Tuning a minibinder against a HicB-like antitoxin

The target is a HicB-like antitoxin domain protein from Gammaproteobacteria: MRCSPVFYPAKFEQEGQAYNVSFRDIPEAITCGDNFEDALHMAKDALFTSVDFYREEDRTLPPPSECQEGEILIALDLALT

The starting binder has 64 residues: QSYYSKKEYKKLIKELYEILKSKSSNARKQAEILLKYSENGSEERLEEIFRRMVLFARRYEKKQ

Computed backbone of the complex, before any changes:
Amino acid sequence: MRCSPVFYPAKFEQEGQAYNVSFRDIPEAITCGDNFEDALHMAKDALFTSVDFYREEDRTLPPPSECQEGEILIALDLALT
Amino acid sequence: QSYYSKKEYKKLIKELYEILKSKSSNARKQAEILLKYSENGSEERLEEIFRRMVLFARRYEKKQ
């Protein structure tokens, strides 16, 4: 039995060569990367590690919003948690 | 496996916040959010927040 991953939209804002990453649905999942590829990795990591914040507080994750123009869908595989 | 105690992480996070809030409005906003989530929580949460704060701080050192 396997649940599909849940996808959360992330905003990538370029600042120089770096990117700031934020999630409208998961405010604590804030991070950045030195370039776009790095920021993609950091986004996945920030999203995954932020699940522990919710578990620590016995709260459920907010439902993901629809992806807006300019956002990138980031997968969260809850089966690994 | 944590390198610091919760008290030490809170102190380090606050110091990074003070540095970041003077760098730009974006840096201040991001640091304020992370500081908020550092007020309570496990040592693991504080370590992760510290790590994220360091990523932001390094960027403004590079710009110098």

The site spans a helical face of the target, where F53 sits among acidic D45, D52, E56 and E57, and a region of strands and loops carrying E15, A18, N20 and P27 through C32. The binder meets it mainly with helices 2 and 3.

All structures and binding effects here are computed predictions, not laboratory measurements. Each round mutates the best design so far, the template, and is judged against it.

Round 1. Does K63H disrupt the binder's association with the target? Prediction: No, association is essentially unaffected. Neither lysine nor histidine makes a steady target contact from this spot at the end of helix 3. The template keeps K63.

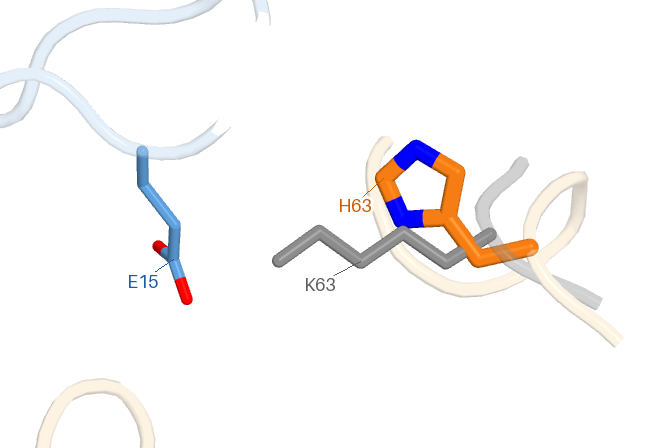
K63H near target E15, with the old side chain gray, the new one orange and the target blue. Each close-up shows one of several predicted models, with close polar atoms joined by dashes; some don't hold up in repeat predictions, and the text doesn't count them.

Round 2. How does binding shift, if at all, with Y37K? Prediction: It shifts downward. The helix 2 tyrosine rests against target loop residues P27 and E28, and lysine may be a poor substitute for its broad ring. The variant cannot be placed reliably, and Y37 stays.

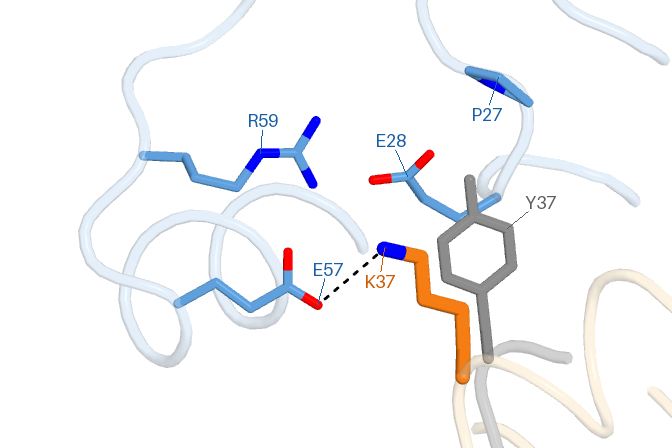
Y37K with target P27, E28, E57 and R59.

Round 3. Does the R45H variant lose modelled affinity? Prediction: Yes, affinity is lost. In helix 3, R45 lies against target F53 and E56 and forms a salt bridge with E57. Histidine's placement is uncertain, but it is shorter and mostly neutral, so probably misses that bridge. R45 stays.

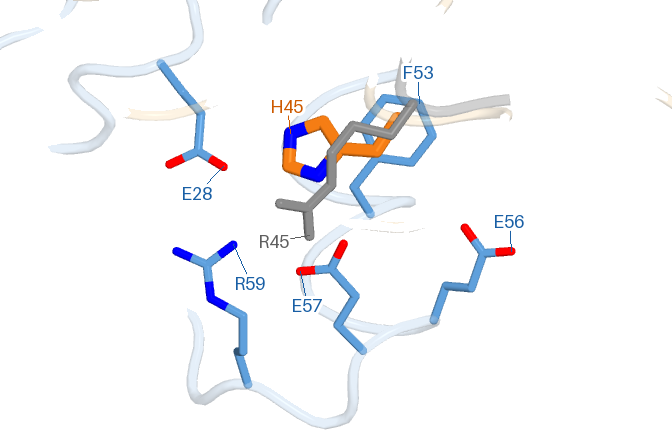
R45H with target F53, E56 and E57.

Round 4. Does E48T/R59H disrupt association? Prediction: No, association is strongly promoted. Both positions lie in helix 3. T48 keeps the contact with target F53 and gives up those with T49, but removes a negative charge beside target D45. H59 trades arginine's salt bridge to target E15 for a hydrogen bond, still touches A18 and C32, and loses the bond to N20. Binder Y60 and K63 also settle against E15, while binder E44 comes close to the like-charged target D52. Relieving repulsion at D45 may help, though neither mutation can be credited alone. Both enter the template.

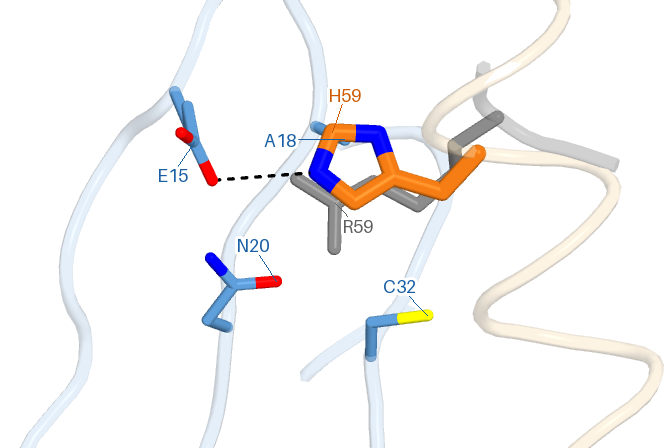
R59H with target E15, A18, N20 and C32.

Round 5. Which way, if any, does S42H move binding? Prediction: Sharply downward. From the loop before helix 3, serine hydrogen-bonds to target E56. A bulky ring may not fit that geometry, though the variant has no dependable pose to confirm it. S42 stays.

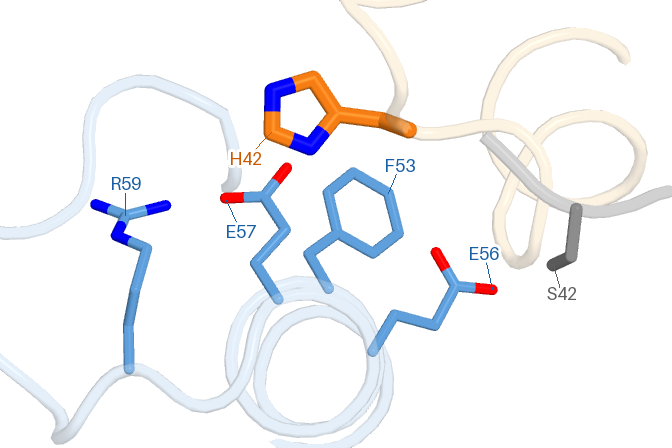
S42H overlaid on the template's pose, with target F53, E56, E57 and R59.

Round 6. Is L55A expected to lose affinity? Prediction: Yes, a great deal. This helix 3 leucine only grazes target T31, C32 and M42, and the variant's position is uncertain, so the contacts do not explain so large a loss. L55 stays.

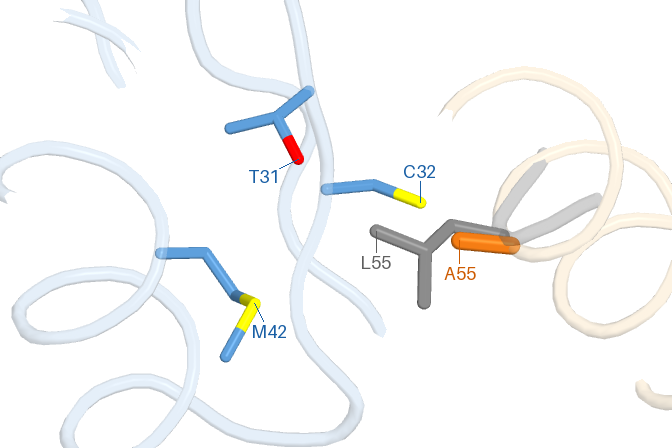
L55A overlaid on the template's pose, with target T31, C32 and M42.

Round 7. Does R45E disrupt association? Prediction: Yes, severely. In this template, R45 touches target F53 and pairs with both E56 and E57. No reliable pose emerges for glutamate, which those two acids would presumably repel. The template is unchanged.

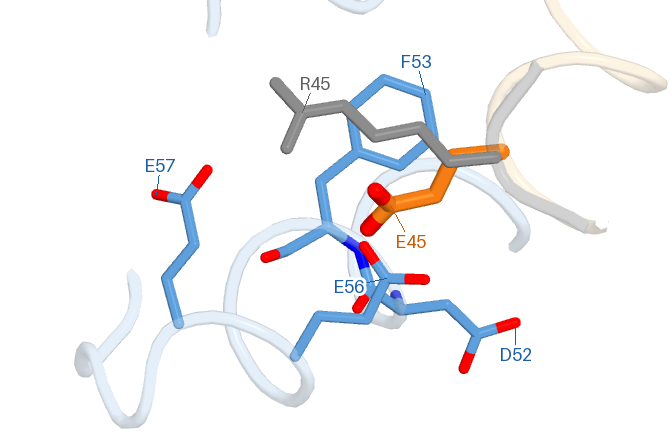
R45E overlaid on the template's pose, with target D52, F53, E56 and E57.

Round 8. How does binding shift, if at all, with K63H on the current template? Prediction: It shifts far upward. K63 now has a salt bridge to target E15, whereas histidine leans on target A18. Binder L55 also closes onto target M42, and binder H59 stops pressing against E15. The same mutation is neutral in round 1, so its benefit appears to depend on the setting created by E48T/R59H. H63 joins the template.

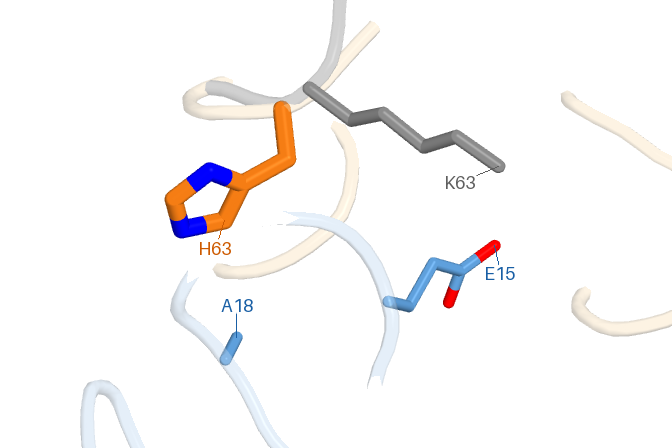
K63H with target E15 and A18.

Round 9. Does the R45M variant lose predicted affinity? Prediction: Yes, much is lost. R45 now hydrogen-bonds to the backbone of target F53, on top of its packing and two salt bridges. Methionine is long but can supply none of those polar links, a likely reason it finds no convincing pose. R45 stays.

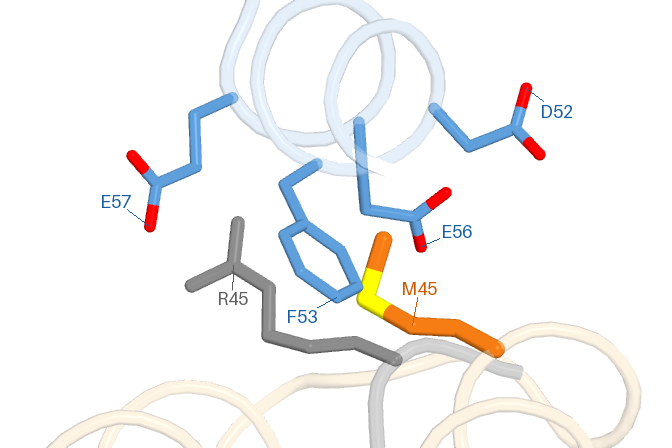
R45M with target D52, F53, E56 and E57.

Round 10. Does R45L disrupt association? Prediction: Yes, heavily, and the pose is again unresolved. Leucine could in principle cover target F53, but offers no charge to E56 or E57. Taken together, the four replacements suggest that this position needs both reach and positive charge. Arginine remains.

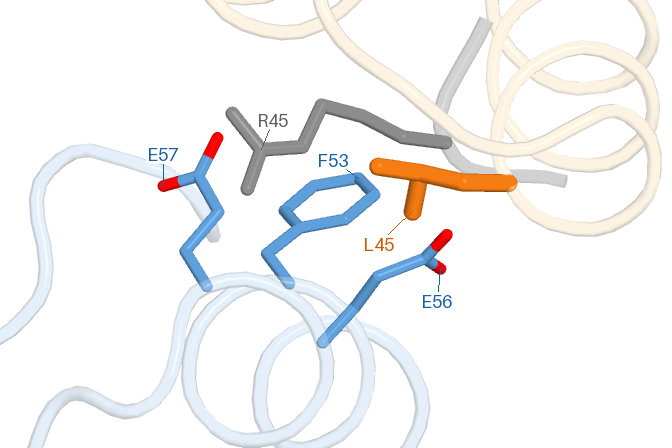
R45L with target F53, E56 and E57.

Round 11. What shift in binding, if any, comes with E44K? Prediction: An upward one. Glutamate has no steady partner here, early in helix 3, while lysine lies along target D52 and forms a salt bridge with it. Matching the acidic surface probably explains the gain. Binder Y37 also exchanges its contact with target P27 for one with F53. K44 is carried forward.

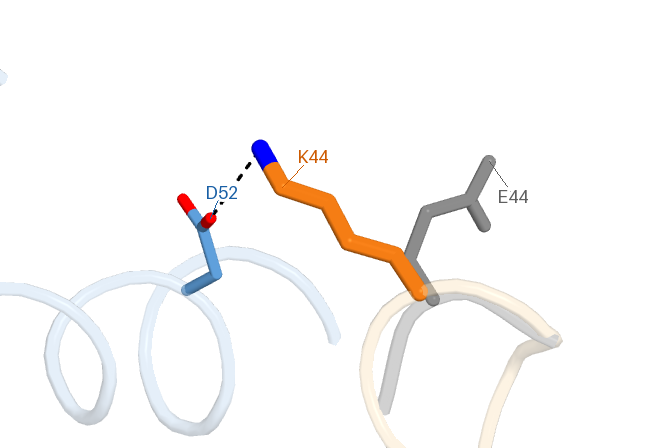
E44K with target D52.

Round 12. Does Y37K cost this template modelled affinity? Prediction: Yes, affinity is lost. Lysine still touches target E28 and gains a salt bridge to E57, but leaves F53 and approaches the target's positive R59. Binder K44 also loses its packing against D52, and binder R45 its backbone bond to F53. The new bridge apparently cannot repay those costs, so Y37 stays.

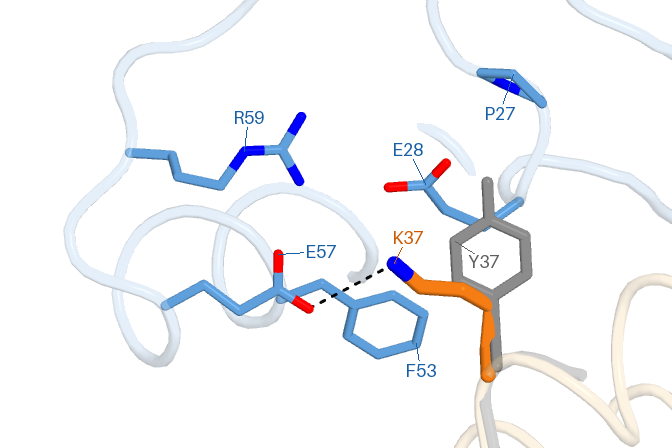
Y37K with target P27, E28, F53, E57 and R59.

Round 13. Does K44Y disrupt association? Prediction: Yes, greatly. Tyrosine touches target T49, D52 and F53, but offers D52 a hydrogen bond in place of a salt bridge. Elsewhere, binder R52, H59 and Y60 gain contacts, while binder Q30 lets go of target N20 and I30, and Y37 leaves F53. Charge pairing seems to matter more here than added surface. K44 stays.

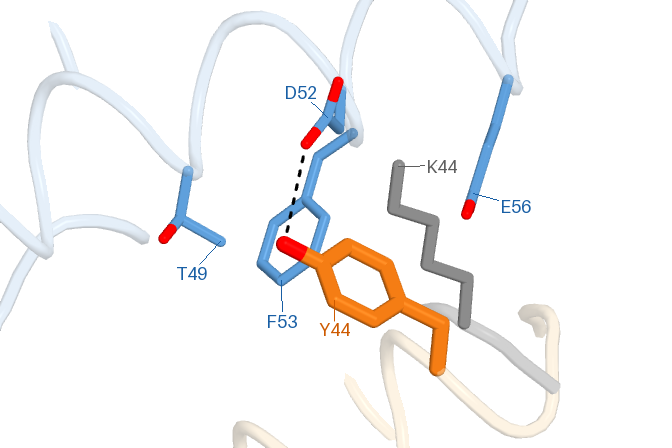
K44Y with target T49, D52, F53 and E56.

Round 14. How does binding respond, if at all, to L34Y? Prediction: It falls steeply. The helix 2 leucine makes a nonpolar contact with target I30. The larger, more polar tyrosine may crowd that spot, although its placement is too uncertain to tell. L34 stays.

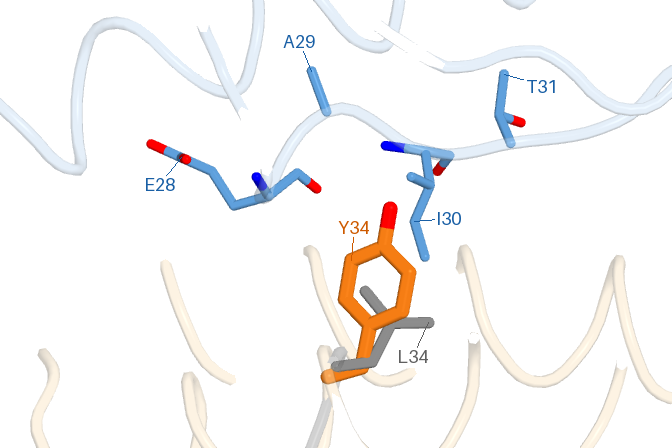
L34Y overlaid on the template's pose, with target E28, A29, I30 and T31.

Round 15. Does F56T/H63Q lose computed affinity? Prediction: Yes, by a wide margin. In helix 3, F56 spans target I30, T31 and C32, while threonine reaches only C32. Position 63 just brushes the target before and after. Binder Q30 and H59 lose their hydrogen bonds, though binder N26, K29 and R45 gain packing. The missing ring is a plausible cause, but the mutations are not tested separately. Neither is kept.

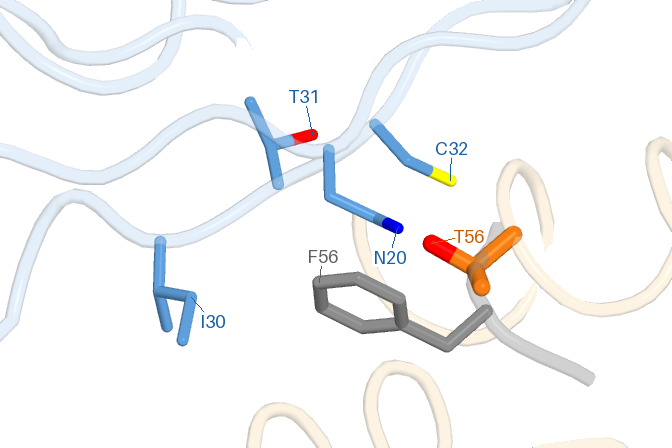
F56T with target N20, I30, T31 and C32.

Round 16. Does K44N/I49Y disrupt association? Prediction: Yes, severely, leaving no trustworthy pose. Asparagine cannot form the salt bridge to target D52, and tyrosine may be too large where I49, in helix 3, meets target F53. Either or both could be responsible, and the template stands.

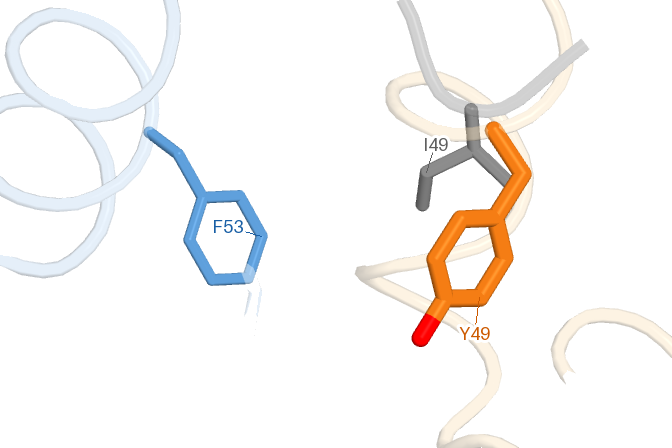
I49Y with target F53.

Round 17. Does T48I/F56I lose predicted affinity? Prediction: Yes, a large amount. I48 keeps target F53 and adds T49, but I56 holds only target I30, giving up T31 and C32. Binder S42 gains a backbone hydrogen bond to target E56, while binder R52 loses its packing against target A46. As in round 15, a smaller residue 56 accompanies a large loss, though its share is not isolated. Neither mutation is kept.

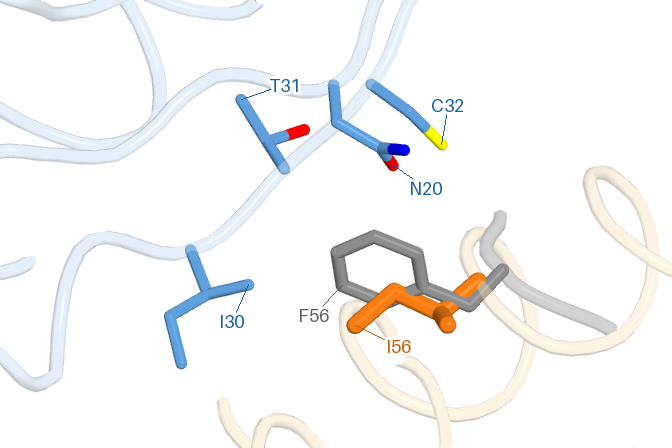
F56I with target N20, I30, T31 and C32.

The best design is E44K/E48T/R59H/K63H, which has a confidently modelled interface and is predicted to bind far better than the start: QSYYSKKEYKKLIKELYEILKSKSSNARKQAEILLKYSENGSEKRLETIFRRMVLFARHYEKHQ

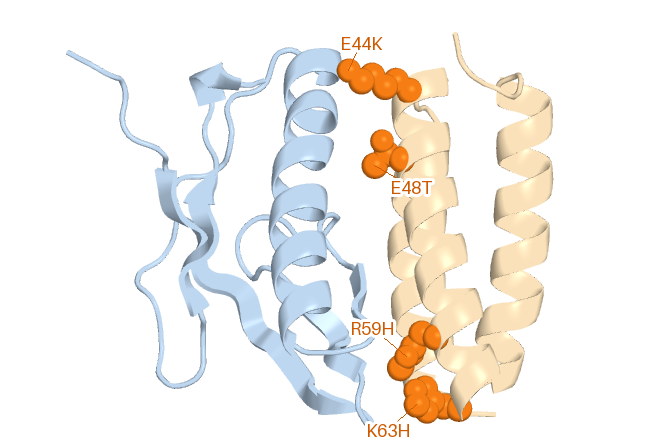
The final complex, with the target pale blue, the binder pale orange and side chains that differ from the start as orange spheres.

On this target's helical face, the predictions favor positive charge with reach: binder K44 for target D52, and binder R45 for E56 and E57. They also favor a small hydrogen-bonding serine at binder position 42, with Y37, T48 and I49 gathered around target F53. Binder R52, never mutated here, hydrogen-bonds to target T49 and S50 and to the backbone of E28 and A46.

Across the rest of the site, the predictions favor well-fitted nonpolar side chains: binder I33 and L34 against target I30, binder F56 across I30 to C32, and binder L55 against target M42. Polar residues line the edge, with binder Q30, H59 and K62 meeting target N20, E15 and D34 respectively. Histidine is preferred at binder position 63 once T48 and H59 are present.

The changes to avoid, by these predictions, are placing acids opposite the acidic helix, removing the positive charge at binder positions 44 or 45, putting lysine at 37, adding bulk at 34 or 42, and shrinking 55 or, probably, 56.